The starting design was a 125-residue nanobody (VHH) modelled against a bacterial peptidyl-prolyl cis-trans isomerase.

Target sequence: MPIGANKVVTLNFTLKDEQGNILDTTENAQPFSYISGQEQILPKLEEEVDSMIIGGKKHISIPAAEAYGEYNEEVVQVVGRENFPQDFLLEVGMQYIASAPDGTKMPFTITNVEGDDITIDFNHPLAGKDLEFDVELLDVRDASPEELAHGHVHGPDGHHHH

Starting design: QVQLQESGGGTVQPGGSLKLSCSAAPELSKYINAMGWFRQAPGQEREFVAGIRWVDGATYYADSVKGRFTISRDNAMNAVYLQMNSVKAEDTAVYYCAASFLLGNPSLPDNLFYWGQGTQVTVSS

The predicted pose of the binder on its target:
């Protein structure tokens, strides 16, 4: 039986890249809950979880094209330090948001700093990465009408998030 | 252009309270899966303070602030708050709002956060 839509699904997961680096995990932390059928997690991940049973564990591989997309070298630029507010930390790995002239908001990562030359990369930070999830399904319950209306999971006391 | 806007910083006495706020530009709301606070004192590395996952409201705290600080969000999904109680001299720092596109623990690697400019908190007599 598939889980289906409009359920609160609770799981543990560990996400790794192809090289085994942990990118995200619930281990030694709180389990993760989401509302099914509302595009709250990667579509391919939700598809694979939909067939799981409570107490089940599954390893799920998602290629980059079905995750955060392929890496695109064409969206890497070098800009001058003067394009940043003076109080910004300009270090490799820092991420900020730029506004294009047409108003489009574009997240970017600083990937190199050489004097006044700052390399900015507009790829999603996980672009080009094949993702490896280890998932354990802990619980499935019906989402409440209030959770569905608000589009997010409410905890046991339900009222602290409003 | 800065898309995360911190406010609420200032000077507070030891043992006092202060509330920090951070708002995200409306365009970011569908990309944000977690928000939180980091801080940096002069000459120190940036350190995690508190975080909240957007989808399920799970909260995380550095050991140094557990029981004293509380992170919360509004249900519009555009802002988070850090209530700082029983503040100590060691809490003096620039506090940075951060947002993440990852689903998991917001205390994980800092290269996955979008950053604000920071707001100064000074604890002094």
């Amino acid at each position: 039986m598939p889980i289906g839509a409009n359920k609160v699904v609770t799981l543990n997961f560990t996400l790794k890249d192809e090289q085994g680096n942990i990118l995200d995990t619930t281990e030694n932390a709180q389990p993760f809950s989401y509302i099914s059928g509302q595009e709250q997690i990667l579509p391919k991940l939700e598809e694979e979880v939909d067939s799981m049973i409570i107490g089940g564990k599954k390893h799920i591989s998602i290629p980059a094209a079905e995750a955060y997309g392929e890496y695109n070298e064409e969206v890497v630029q070098v800009v001058g330090r003067e394009n940043f507010p003076q109080d910004f930390l300009l270090e490799v790995g820092m991420q900020y948001i730029a506004s294009a002239p047409d108003g489009t908001k574009m997240p970017f990562t600083i990937t190199n700093v050489e004097g006044d030359d700052i390399t900015i990369d507009f790829n999603h930070p996980l672009a080009g990465k094949d993702l490896e999830f280890d998932v354990e399904l802990l619980d499935v319950r019906d989402a409440s009408p209030e959770e569905l209306a608000h589009g997010h999971v409410h905890g046991p006391d339900g009222h602290h998030h409003h | 252009q800065v898309q995360l806007q911190e406010s609420g910083g200032g000077t507070v006495q030891p043992g006092g309270s202060l509330k920090l706020s951070c708002s995200a530009a409306p365009e970011l709301s569908k990309y944000i899966n977690a928000m939180g606070w980091f801080r940096q004192a002069p000459g120190q590395e940036r350190e995690f303070v508190a975080g909240i996952r957007w989808v399920d409201g799970a909260t995380y705290y550095a050991d140094s602030v557990k029981g004293r600080f509380t992170i919360s969000r509004d249900n519009a999904m555009n802002a988070v708050y850090l209530q700082m109680n029983s503040v100590k001299a060691e809490d003096t720092a620039v506090y940075y709002c951060a947002a993440s596109f990852l689903l998991g623990n917001p205390s994980l690697p800092d290269n996955l956060f979008y950053w604000g400019q920071g707001t100064q908190v000074t604890v002094s007599s």

Residues are numbered sequentially along each chain, without an antibody numbering scheme. All structures and outcomes were computed, by assessing the interface of predicted complexes, and none was measured.

The binder's CDR3 backbone hydrogen-bonded to target D24, with binder F101 against target H124, P125 and L126, and binder L103 against target F32 and I41. CDR2 ran along target A29 to Y34 and reached V153. The N-terminus, CDR1 and the end of CDR3 met a further patch that included target F88, Q95, I97, K105 and P107. Each subsequent design changed the binder and was compared with the incumbent, the best design up to that point.

With T59S engineered into CDR2, the target was predicted to find the binder an essentially unchanged partner. Both threonine and serine hydrogen-bonded to target Q30 through the backbone, so the lost methyl group probably contributed little. The starting design remained the incumbent.

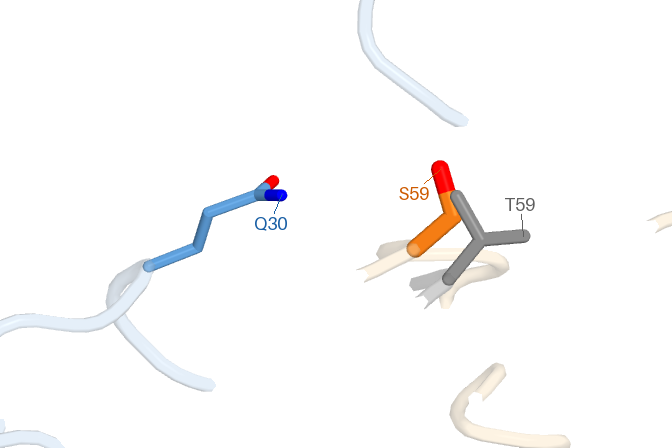
T59S beside target Q30, with the old side chain in gray, the new one in orange and target residues in blue. In every panel, a dashed line is a polar contact in that particular model; the description keeps to bonds found in a majority of the models.

The binder bearing D56S/F101G/L103R was predicted to stick far worse than the incumbent, and could not be placed reliably on the target. Binder D56 had hydrogen-bonded to the backbone of target S33 and touched V153, while F101 and L103 had supplied nonpolar contacts. Removing the ring at 101 and bringing a charge toward target F32 and I41 were both plausible liabilities, but their effects could not be separated. The changes were discarded.

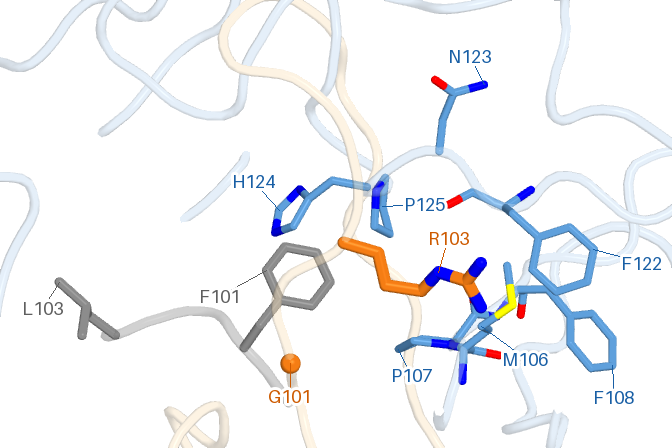
L103R and F101G near target M106 to F108 and F122 to P125.

With R53A/G104S/N105R, predicted binding fell sharply, and no dependable pose emerged. Binder R53 had lain against target F32 and hydrogen-bonded to the backbone of Q30 and P31, which an alanine side chain cannot do. Binder G104 and N105 had both bonded to target D24 through their backbones, so their replacements may have disturbed the shape of the loop. The incumbent stood.

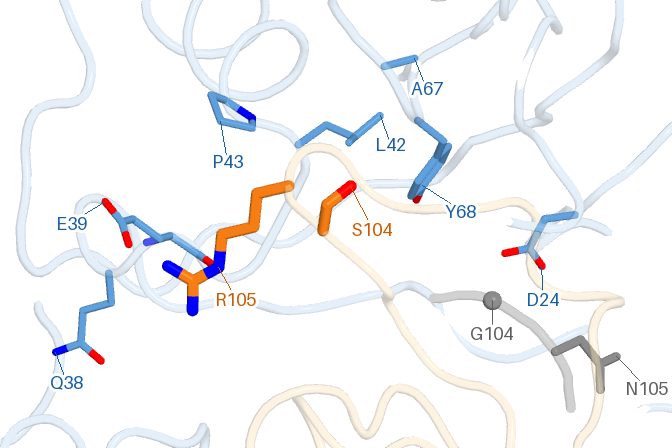
N105R and G104S with target residues including D24, E39, L42 and Y68.

Introduced into the incumbent, D56N/N105D/L108V greatly loosened predicted binding and left the binder's position uncertain. Asparagine kept the size of binder D56 but removed its charge beside target S33. In CDR3, N105D put a carboxylate near the acidic target D24, and L108V shortened a side chain that had rested on that same residue. Charge repulsion was one possible cause, although no change was isolated and none was kept.

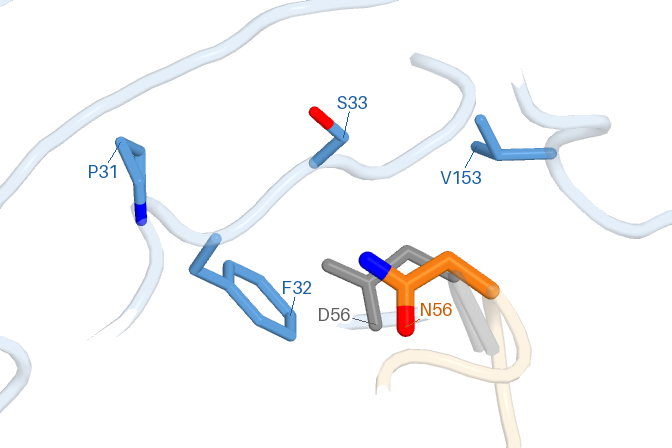
D56N beside target P31, F32, S33 and V153.

The target was predicted to find a tighter partner in the binder carrying W54L. Tryptophan and leucine at this CDR2 position each only grazed target H152. Elsewhere, binder L28 lost contact with target I97, and binder Y114 with target P107. The contacts therefore did not explain the gain, though the large indole was evidently dispensable. This design became the incumbent.

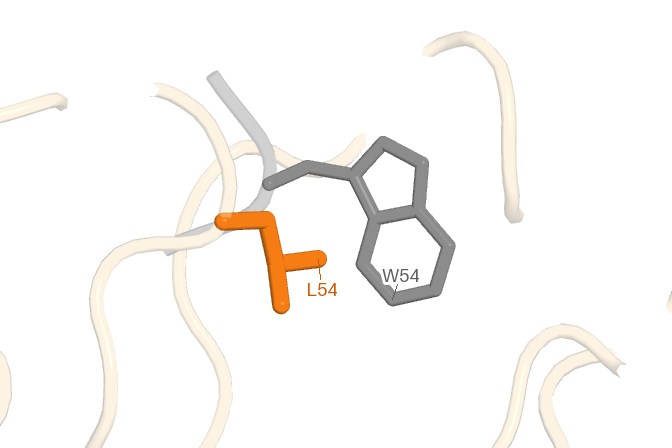
W54L, with no target residue near enough to be drawn.

The binder bearing V55E/D56P/Y60L was expected to hold the target far less well than the incumbent, and its pose was unresolved. Binder V55 had nestled against target F32 and Y34 and formed a main-chain hydrogen bond with V153. Glutamate brought a charge to that aromatic surface, proline removed the side chain that bonded to target S33, and leucine replaced the ring lying on target A29. Any of these could have unseated CDR2, and the set was dropped.

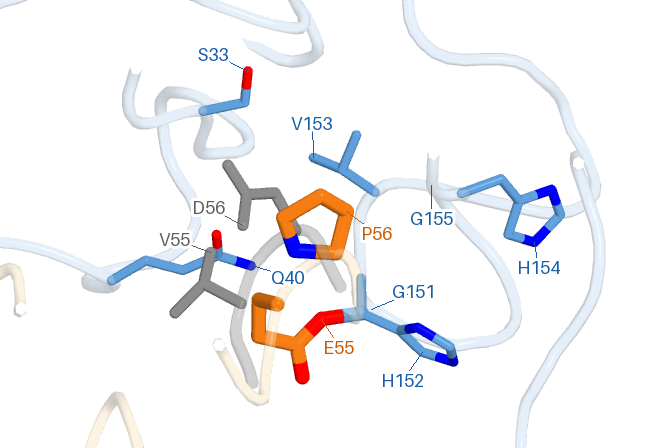
D56P and V55E near target S33, Q40 and G151 to G155.

Predicted binding dropped steeply with L103D/Y114S, for which no credible pose was obtained. In the incumbent, binder L103 sat among target F13, F32 and I41, and Y114 lay against target Q95 while bonding to it through the backbone. Like the earlier arginine, aspartate at 103 would have been costly to bury among nonpolar groups, although the loss of the tyrosine ring may also have mattered. Neither change was retained.

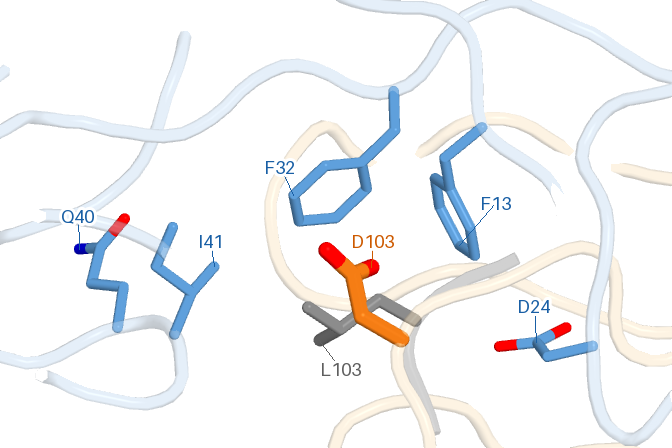
L103D among target F13, D24, F32, Q40 and I41.

Engineered into the incumbent, F101S/L103F tightened modelled binding. Binder F101 had touched target Y68, H124, P125 and L126. Serine stayed against Y68, bonded to it through the backbone and added a hydrogen bond to H124. Binder F103 kept the leucine's contacts with target F13, F32 and I41 and its backbone bond to D24, and its larger ring may have filled this aromatic pocket better.

Binder L102 also gained contact with target L126, and binder Q3 reached target P107 and hydrogen-bonded to the F108 backbone, while binder Y114 let go of target Q95. The gain could be credited only to the pair, and both changes were carried forward.

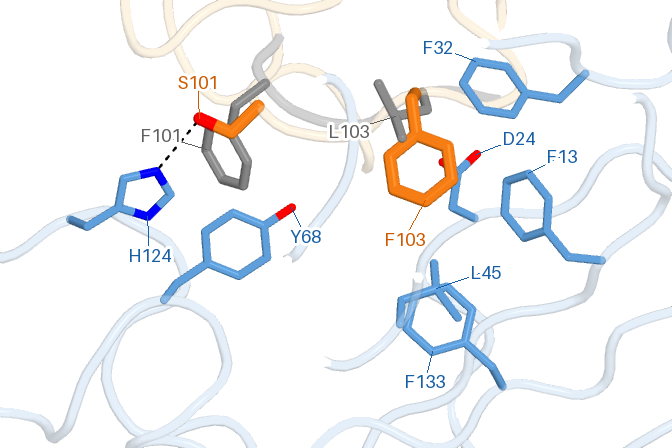
L103F and F101S with target residues including F13, F32, Y68 and H124.

With Y31R/D110E, the target was predicted to find the binder a looser partner. In CDR1, Y31 had made no consistent contact, and arginine merely brushed target P107. Neither acidic residue at CDR3 position 110 engaged the target consistently. Binder S101 no longer rested against target Y68, which suggested an indirect effect on the loop. The incumbent was kept.

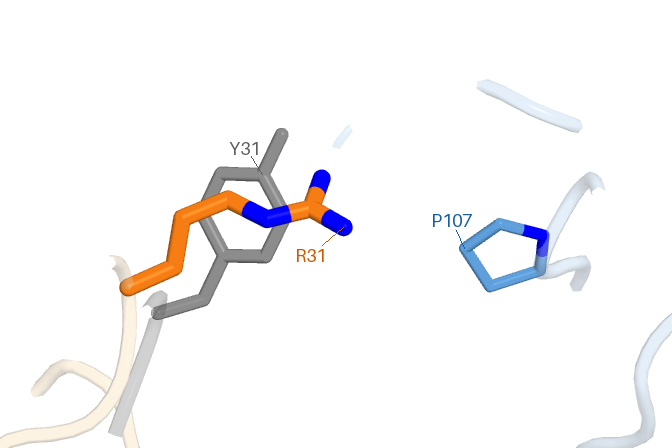
Y31R near target P107.

The binder bearing Y31R/N111R/F113Y was predicted to stick far worse than the incumbent, and its pose shifted. Position 31 remained without a lasting contact. Binder R111 traded the asparagine's hydrogen bond to the target L23 backbone for a salt bridge with D24. Binder F113 had lain on target P125 and L126 and bonded to Q95 through its backbone, but tyrosine kept none of this, perhaps because its hydroxyl suited the nonpolar surface poorly. The binder's N-terminus also lost contacts with target Y96, I97 and P107. The design was set aside despite its salt bridge.

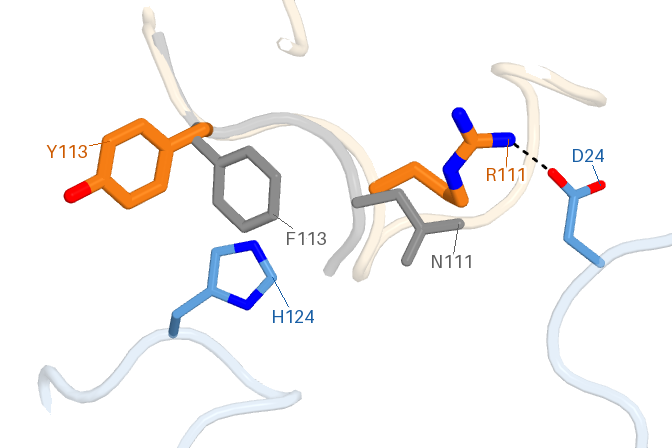
F113Y and N111R with target D24 and H124, the old binder overlaid on the new pose.

With Y31R/N33K/N111R, predicted binding rose. Binder R31 now lay against target P107 and H124, while R111 kept the hydrogen bond to the L23 backbone and added contact with L23 and D24. In CDR1, N33 had skimmed target Q40, and lysine lightly touched both Q40 and the oppositely charged E39. Binder A25 and L28 gained contact with target I97 and P107, respectively.

This design differed from the preceding one only in having K33 and retaining F113, so one or both accounted for the contrast. The value of either arginine alone remained unknown. All three changes entered the incumbent.

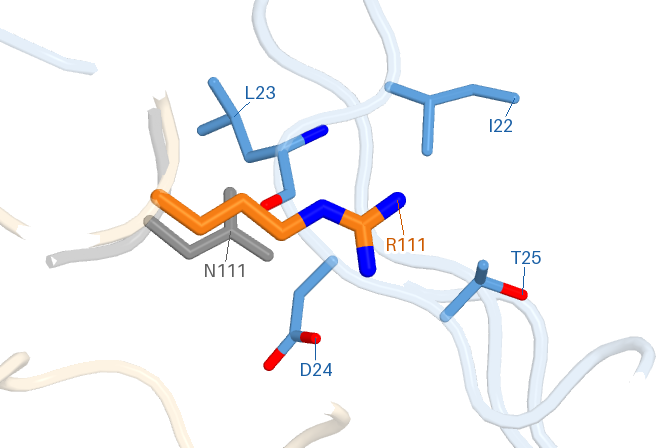
N111R alongside target I22, L23, D24 and T25.

Built into the new incumbent, D56L/L102F/R111D severely weakened predicted binding and gave no trustworthy pose. Leucine at 56 could not supply the side-chain bond to target S33. Phenylalanine may have crowded the space that binder L102 occupied between target L23, D24 and L126, and R111D placed a negative charge beside target D24. These possibilities could not be distinguished, and the changes were rejected.

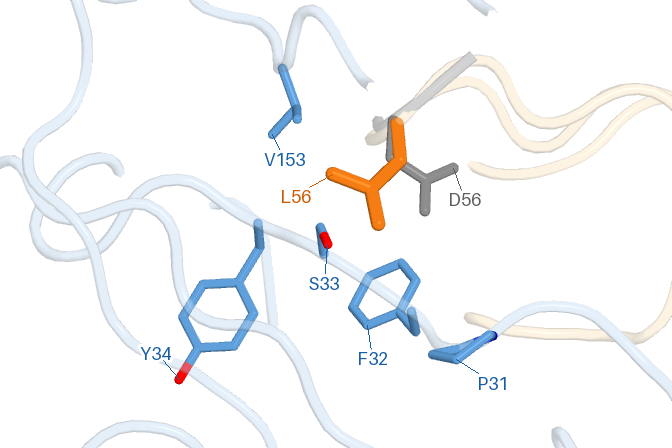
D56L beside target P31 to Y34 and V153.

The target was predicted to find a much looser partner in the binder carrying S101M/G104Q. Methionine lost the serine's hydrogen bonds to target Y68 and H124 and made no stable contact in their place. Glutamine at 104 preserved the backbone bond to target D24. Binder Y114 regained target Q95, but V2 lost target Y96 and Q3 lost P107 and F108, suggesting that the disturbance spread beyond CDR3. The incumbent was unchanged.

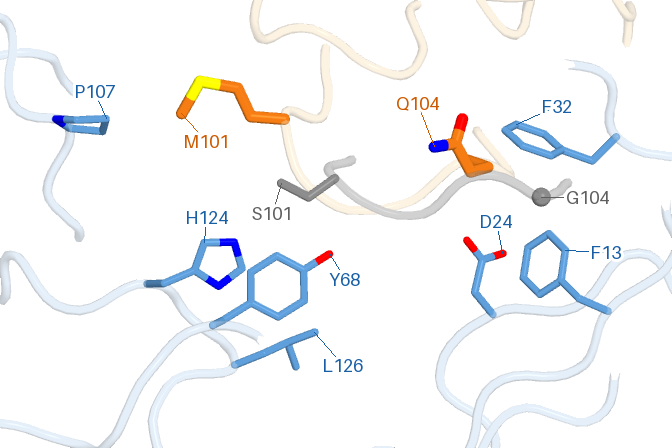
S101M and G104Q with target residues including D24, Y68 and H124.

The binder bearing G104D alone was expected to bind far worse than the incumbent, and could not be positioned with confidence. Glycine had bonded through its backbone to target D24. Repulsion between the two aspartates may have contributed, but the designs with neutral serine or glutamine here had also fared badly, albeit alongside other changes. A need for glycine's small size or backbone freedom would fit all of them. G104 was retained.

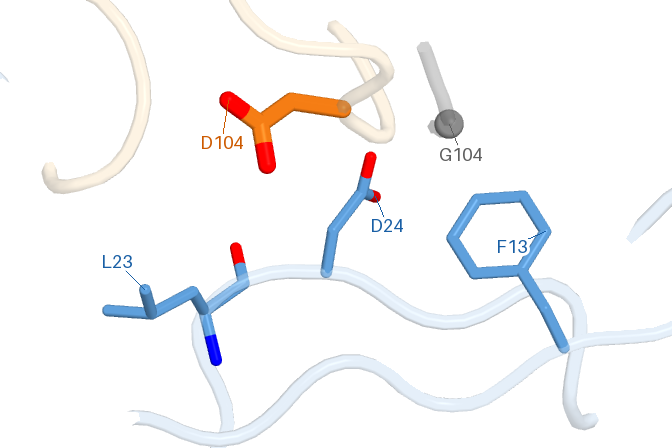
G104D beside target F13, L23 and D24.

Predicted binding declined sharply with S101T/G104R/R111A. Threonine at 101 lost target Y68 and kept only a faint contact with H124. Binder R104 maintained the backbone bond to target D24 and added a bond to the L23 backbone, whereas A111 left L23 and D24 for target G93 and Q95. Binder V2 moved from target Y96 to F88, Q3 lost P107 and F108, and binder R73 picked up target H160. This rearrangement was consistent with a need for glycine at 104, without isolating it. The changes were not adopted.

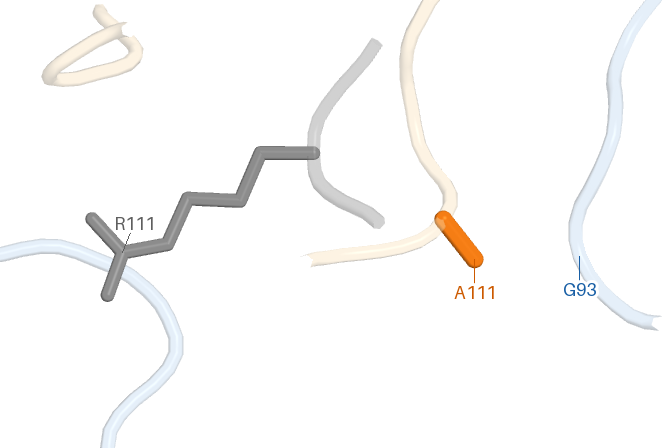
R111A near target G93, the old binder overlaid on the new pose.

The best design overall carried Y31R/N33K/W54L/F101S/L103F/N111R. Its predicted binding was far better than that of the starting design, and its modelled interface was of moderate confidence.

Final design: QVQLQESGGGTVQPGGSLKLSCSAAPELSKRIKAMGWFRQAPGQEREFVAGIRLVDGATYYADSVKGRFTISRDNAMNAVYLQMNSVKAEDTAVYYCAASSLFGNPSLPDRLFYWGQGTQVTVSS

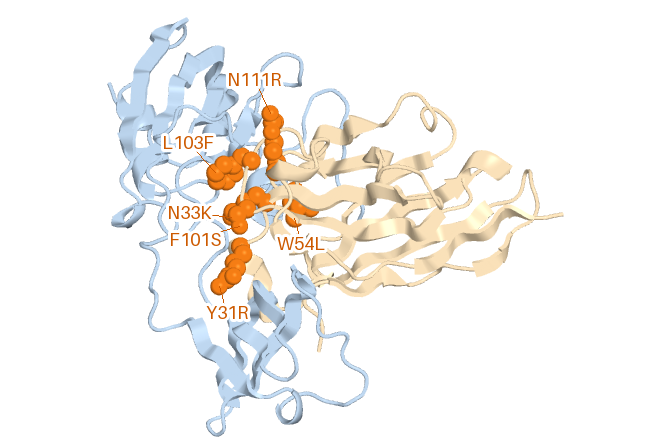
The whole final complex, with the target in pale blue, the binder in pale orange and the side chains that differ from the start as orange spheres.

Taken together, the predictions favored a CDR3 whose backbone bonded to target D24, with glycine at binder position 104 and a hydrophobic residue at 103 in the pocket formed by target F13, F32 and I41. The best design paired phenylalanine there with serine at 101, which hydrogen-bonded to target Y68 and H124. It also placed L102 and R111 against target L23 and D24, and F113 on target P125 and L126. In CDR2, the favored designs kept R53 and D56 bonded to the target backbone between Q30 and S33, and V55 against target F32 and Y34. Leucine was preferred to tryptophan at 54, and serine or threonine served equally at 59. The binder's N-terminus and CDR1, notably Q3 and R31, completed the interface around target Q95 to I97 and P107.

The predictions disfavored charge at binder position 103, acidic side chains near target D24, tyrosine at 113, glycine, methionine or threonine at 101, and every replacement tried for D56 or G104. Only G104D was tested alone, so the other cautions rested on inference from combined changes.